# Nanobody variants against a tail assembly chaperone

The binder covered a surface formed by helices and a neighbouring strand of the tail assembly chaperone protein from unclassified Schitoviridae. This surface mixed hydrophobic side chains with polar and charged ones. Structures and changes in binding alike were predicted by computation, and none was checked by measurement.

Target sequence: MTSIKAPVKRKHFRFWAGEVTMVIDGGNGELAPLTVKTNCMTVVGDKDKLLPNDIAKAQQTLQVTVYKTMGDEFSKVKDVIAVTILFSTYMGYLSDEELKITTQQQEVEAKEPPAAANDPYSK

Starting nanobody (VHH) sequence: QLQLVESGGGLVQAGGSMRLSCAASGTFYFLWMGWHRQAPGKQRELVAKINPIFTIYDDSVKGRFTISRDNTKNTVYLQMNSLKVEDTAVYYCAARLLLIPSTEYWGQGTQVTVSS

Residues were numbered sequentially along each chain, without an antibody scheme. In the starting binder's CDR1 loop, Y29 lay against target P52, N53 and A56, while L31 and W32 met the strand. CDR2 spanned the helical face and the strand, with binder K49 forming a salt bridge to target D79. In CDR3, L98 and L99 rested on target P52, I55, Q59 and Q60.

Each trial was compared with its parent, the best design up to that point, and mutations were carried forward only after a predicted gain.

## 1. N to I at position 51

Changing N to I at position 51 lowered predicted affinity. In the parent, this CDR2 asparagine formed a hydrogen bond with target Q63. The variant could not be placed reliably on the target, but isoleucine has no polar side-chain group, so loss of that bond was a plausible cause.

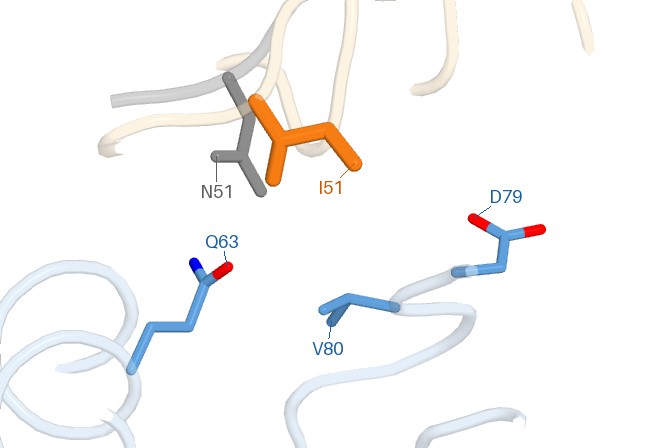
N to I at position 51, overlaid on the parent's pose, with the old side chain gray, the new one orange and target Q63, D79 and V80 blue. Only one of the repeated predictions is pictured each time, with dashes for its possible hydrogen bonds; the text counts only contacts that most of the models share.

## 2. L to V at position 31 and I to S at position 53

The variant combining L to V at position 31 with I to S at position 53 scored below the parent. Binder L31 had touched target V80 and I81, and binder I53 had nestled among target Q63, V64, Y67 and F74. Both mutations removed nonpolar surface, which may have weakened packing. Their effects could not be separated, and the new binding geometry was uncertain.

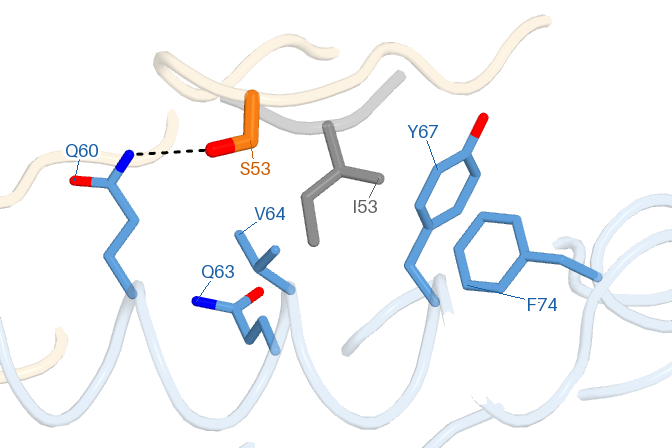
I to S at position 53, with target Q60, Q63, V64, Y67 and F74.

## 3. L to W at position 31 and L to I at position 98

Pairing L to W at position 31 with L to I at position 98 gave a predicted loss. Binder L31 had met the strand, while L98 had rested on target Q59 and Q60, its backbone hydrogen-bonded to Q59. No dependable model of the new complex emerged. Tryptophan's bulk, isoleucine's branching close to the backbone, or both could have disturbed the fit.

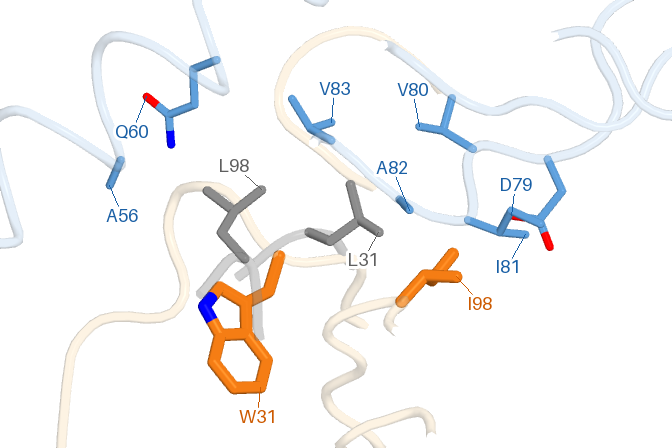
L to W at position 31 and L to I at position 98, overlaid on the parent's pose, with target A56, Q60 and D79 through V83.

## 4. R to W at position 96

With R to W at position 96, predicted affinity was lower. This CDR3 arginine had only grazed target I81, and the variant's placement was unresolved. So marginal a contact did not explain the result.

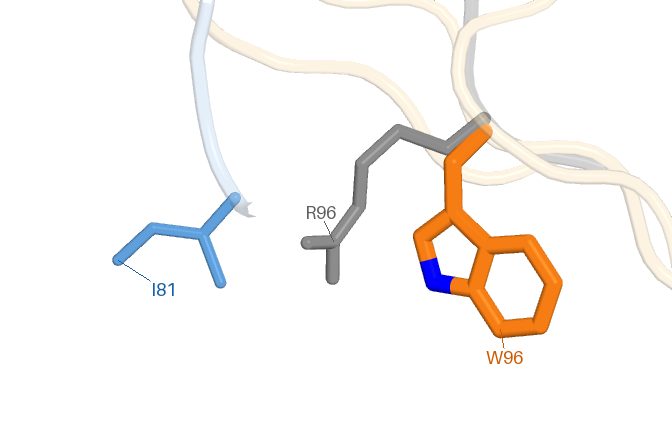
R to W at position 96, overlaid on the parent's pose, beside target I81.

## 5. L to G at position 31

The mutation of L to G at position 31 scored below the parent. Glycine removed the side chain that had leaned on target V80 and I81, and new contacts could not be assigned with confidence. Lost hydrophobic contact or a more flexible CDR1 could have accounted for the drop.

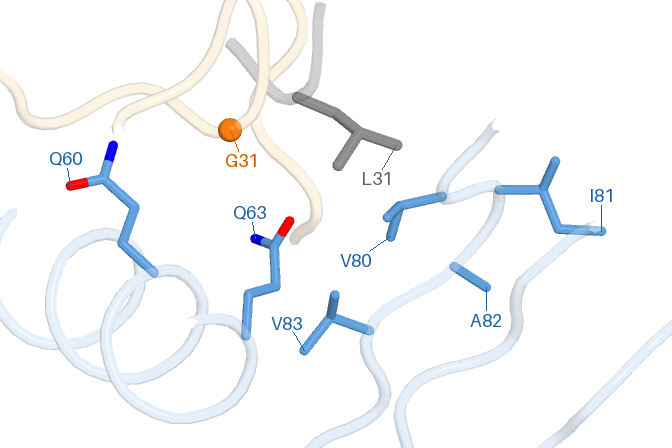
L to G at position 31, with target Q60, Q63 and V80 through V83.

## 6. L to S at position 98

A predicted loss followed the change of L to S at position 98. The variant's orientation on the target was uncertain. Serine could in principle have kept the backbone hydrogen bond to target Q59, but it was probably too small to replace leucine's packing against Q59 and Q60.

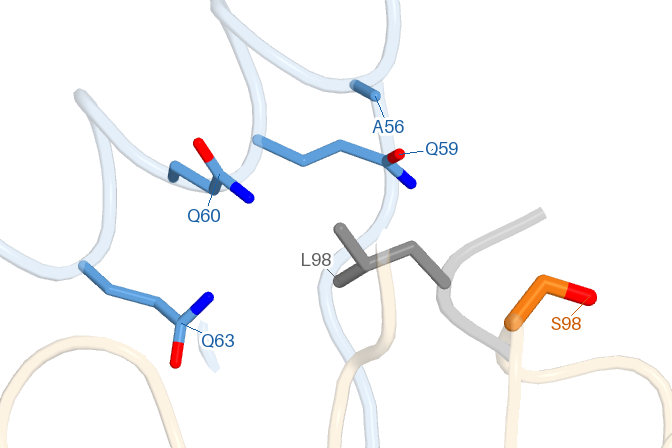
L to S at position 98, overlaid on the parent's pose, with target A56, Q59, Q60 and Q63.

## 7. R to E at position 96

Changing R to E at position 96 gave lower predicted affinity. The mutation reversed the charge of a residue that had only brushed target I81, and it yielded no reliable complex. With tryptophan also disfavored, arginine may have had a structural or electrostatic role that the contacts did not reveal.

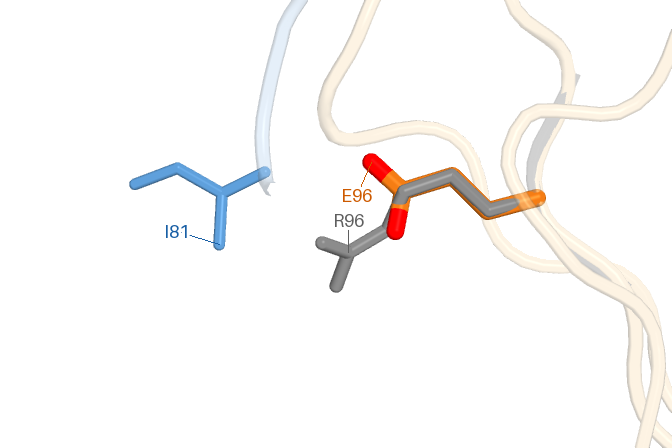
R to E at position 96, overlaid on the parent's pose, beside target I81.

## 8. P to I at position 52

The mutation of P to I at position 52 scored above the parent and was carried forward. The binder's proline had scarcely reached target Q60, whereas isoleucine lay against Q60, Q63 and V64. The binder shifted, and its F54 gained contact with target D79. The larger aliphatic side chain probably covered the helical face better, although release of proline's backbone constraint may also have helped.

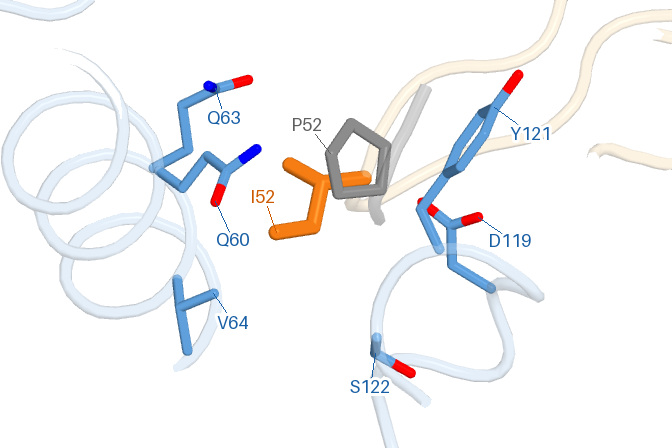
P to I at position 52, with the earlier binder overlaid on the new pose, near target Q60, Q63, V64 and Y121.

## 9. L to P at position 98

Changing L to P at position 98 produced a large predicted loss. In the new parent, L98 touched target A56 and Q59 and hydrogen-bonded to Q59 through its backbone. Proline lacks an amide hydrogen and restricts backbone shape, so it may have disrupted both bond and packing, though the variant could not be modelled confidently on the target.

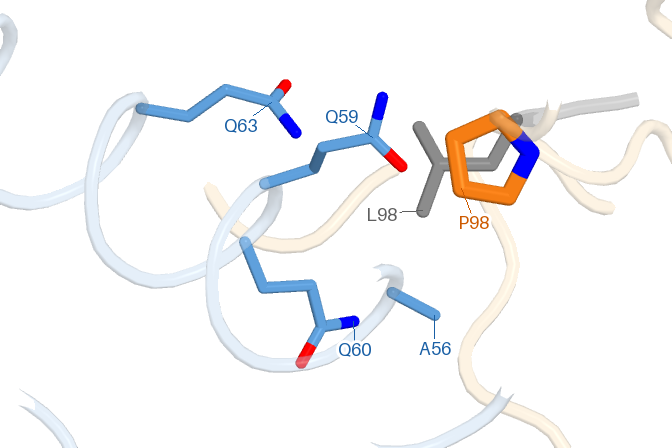
L to P at position 98, with target A56, Q59, Q60 and Q63.

## 10. F to Y at position 54

Predicted affinity was essentially unchanged by F to Y at position 54, so the parent was retained. Tyrosine kept phenylalanine's contacts with target D79 and V80, reached F74, and hydrogen-bonded to D79 and the V80 backbone. However, the binder moved, and its Y29 lost a hydrogen bond to target N53. That loss, or the cost of stripping water from the hydroxyl, may have offset the added bonds.

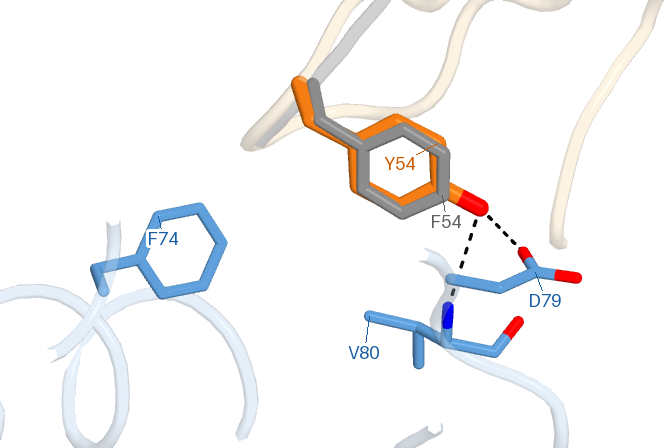
F to Y at position 54, with target F74, D79 and V80.

## 11. T to M at position 55

The variant with T to M at position 55 scored about level with the parent and was not kept. Although the binder's placement changed, neither side chain made a persistent target contact, consistent with a CDR2 position that contributed little directly.

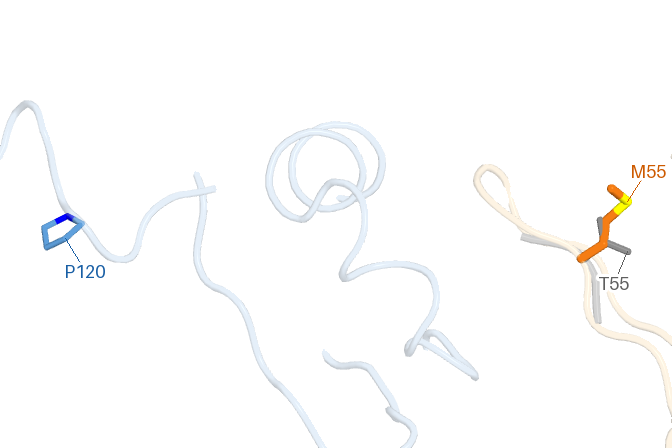
T to M at position 55, with target P120.

## 12. F to I at position 54

Changing F to I at position 54 produced a large predicted gain, and this variant became the parent. Phenylalanine had rested on target D79 and V80, whereas isoleucine met F74, V77 and K78. An aliphatic side chain apparently suited this patch better than a flat ring.

Changes elsewhere may have contributed. Binder Y29, N51 and L98 gained packing on target Q60, V80 and V83, respectively. Meanwhile, binder Y29 lost its hydrogen bond to target N53, and binder L31 and L98 drew away from target V80 and A56, respectively.

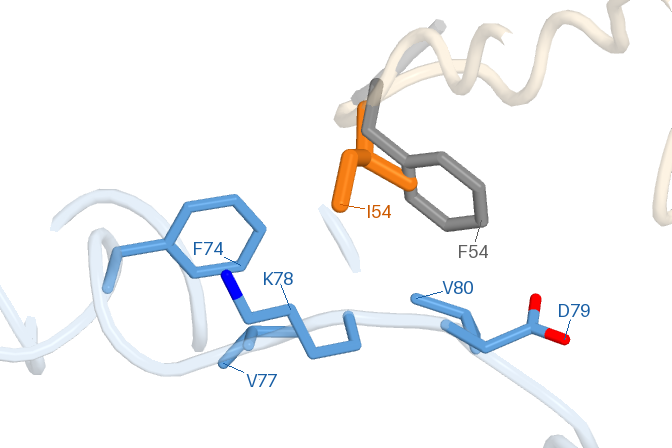
F to I at position 54, with target F74, V77, K78, D79 and V80.

## 13. I to N at position 53

With I to N at position 53, predicted affinity was far lower. Isoleucine had fitted closely against target Q63, V64, Y67, F74 and V80, but asparagine only skimmed this patch. The binder shifted, and its N51 lost contact with target V80. Because the two side chains are similar in size, the result suggested a need for hydrophobic character here.

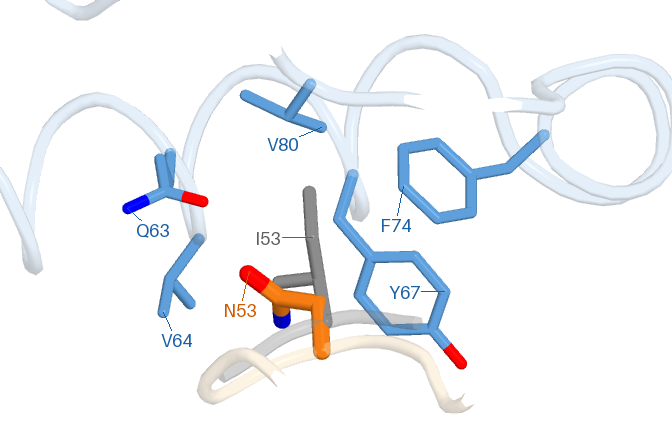
I to N at position 53, with target Q63, V64, Y67, F74 and V80.

## 14. L to N at position 31 and I to L at position 54

Together, L to N at position 31 and I to L at position 54 scored below the parent. Binder L31 had by then made only glancing contacts, and its replacement hydrogen-bonded to target Q63. Binder L54 kept target F74 but exchanged V77 and K78 for D79. As the binder moved, CDR1 gained contacts with target N53, while binder N51 and L98 lost packing on target V80 and Q59, respectively. Lost packing may have outweighed the new bonds, but neither mutation could be singled out.

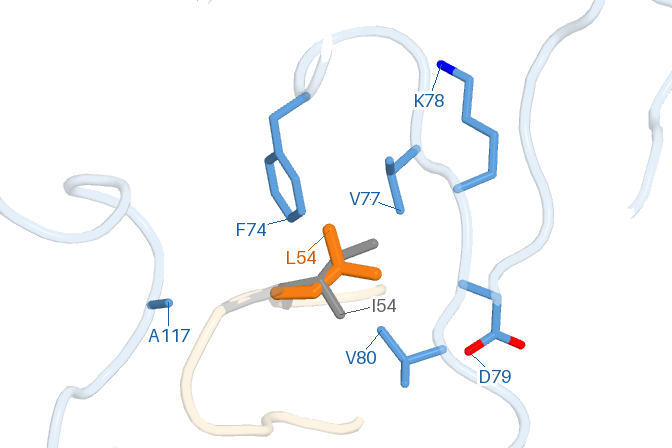
I to L at position 54, with the earlier binder overlaid on the new pose, near target F74 and V77 through V80.

## 15. L to G at position 98

A predicted loss accompanied L to G at position 98. Glycine preserved the backbone hydrogen bond to target Q59 but gave up leucine's packing on Q59 and V83. In the altered pose, binder I52 lost contact with target Q60, and the backbone of binder T27 bonded to target N53. The leucine side chain therefore seemed to matter beyond its backbone bond.

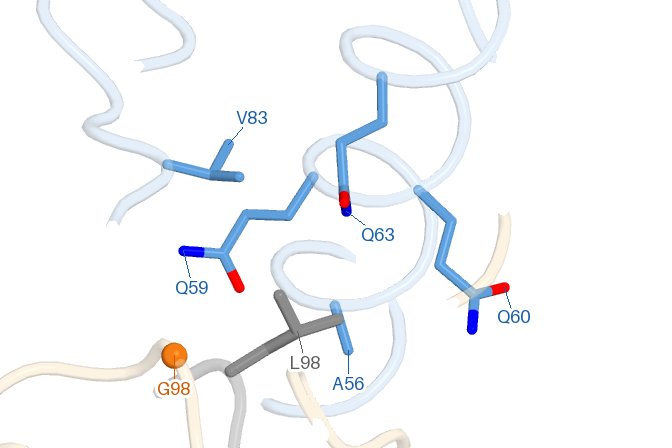
L to G at position 98, with target A56, Q59, Q60, Q63 and V83.

## 16. I to M at position 54

The mutation of I to M at position 54 left predicted affinity about the same, and isoleucine stayed. Methionine retained contact with target F74, V77 and K78 and added D79, while binder N51 lost its packing on target V80. The flexible nonpolar chain apparently served this patch about equally well.

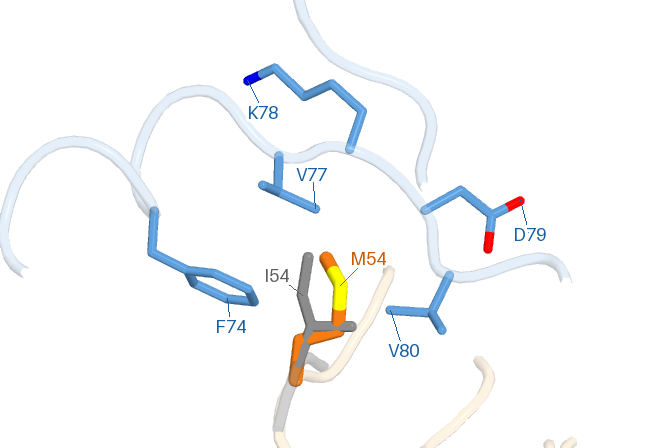
I to M at position 54, with target F74, V77, K78, D79 and V80.

## 17. L to S at position 99 and P to Q at position 101

Combining L to S at position 99 with P to Q at position 101 gave higher predicted affinity, and both were kept. Binder L99 had lain against target P52 and I55. Serine still touched target P52, hydrogen-bonded to that residue's backbone, and used its own backbone to bond with target Q59. Binder L98 lost its bond to target Q59 and its contact with V83, but regained A56.

Neither residue at binder position 101 engaged the target consistently. The new bonds offered one explanation, but an effect of removing proline on CDR3 shape could not be excluded.

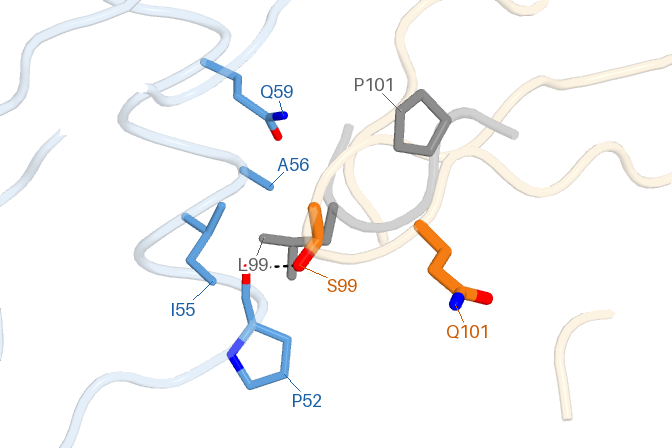
L to S at position 99 and P to Q at position 101, with the earlier binder overlaid on the new pose, near target P52, I55, A56 and Q59.

## The final design and the target's preferences

The design from trial 17 was the best overall and scored far above the start, with a moderately confident predicted interface. It carried P to I at position 52, F to I at position 54, L to S at position 99 and P to Q at position 101.

Final sequence: QLQLVESGGGLVQAGGSMRLSCAASGTFYFLWMGWHRQAPGKQRELVAKINIIITIYDDSVKGRFTISRDNTKNTVYLQMNSLKVEDTAVYYCAARLLSIQSTEYWGQGTQVTVSS

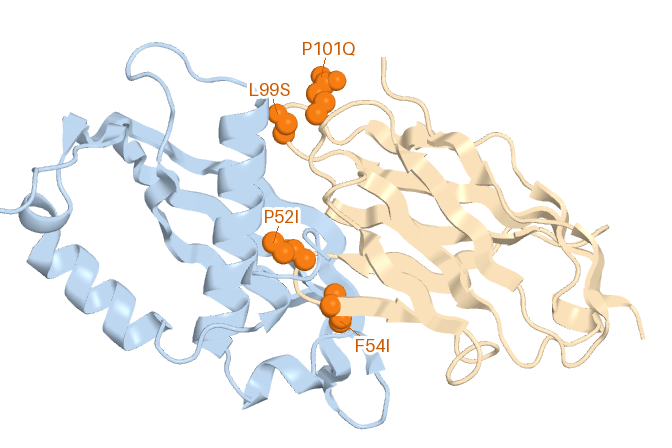
The whole final complex, with the target pale blue, the binder pale orange and side chains that differ from the start as orange spheres.

The predictions favored an aliphatic run in CDR2: I52 against target Q60, Q63 and V64; I53 in the patch around target Y67 and F74; and isoleucine or methionine at position 54, reaching target F74, V77 and K78. Beside it, they favored N51 as a hydrogen-bond partner for target Q63. Binder Y29 on the helical face and the salt bridge from binder K49 to target D79 remained in the interface, but neither position was varied.

Elsewhere in the binder, the predictions favored keeping L31, R96 and L98, and pairing a small hydrogen-bonding serine at position 99 with Q101. They argued against a polar side chain at position 53, aromatic rings at position 54, glycine at position 31, and small residues or especially proline at position 98. Added hydrogen bonds did not reliably raise predicted affinity, and the clearest predicted gains came from nonpolar side chains shaped to the target's surface.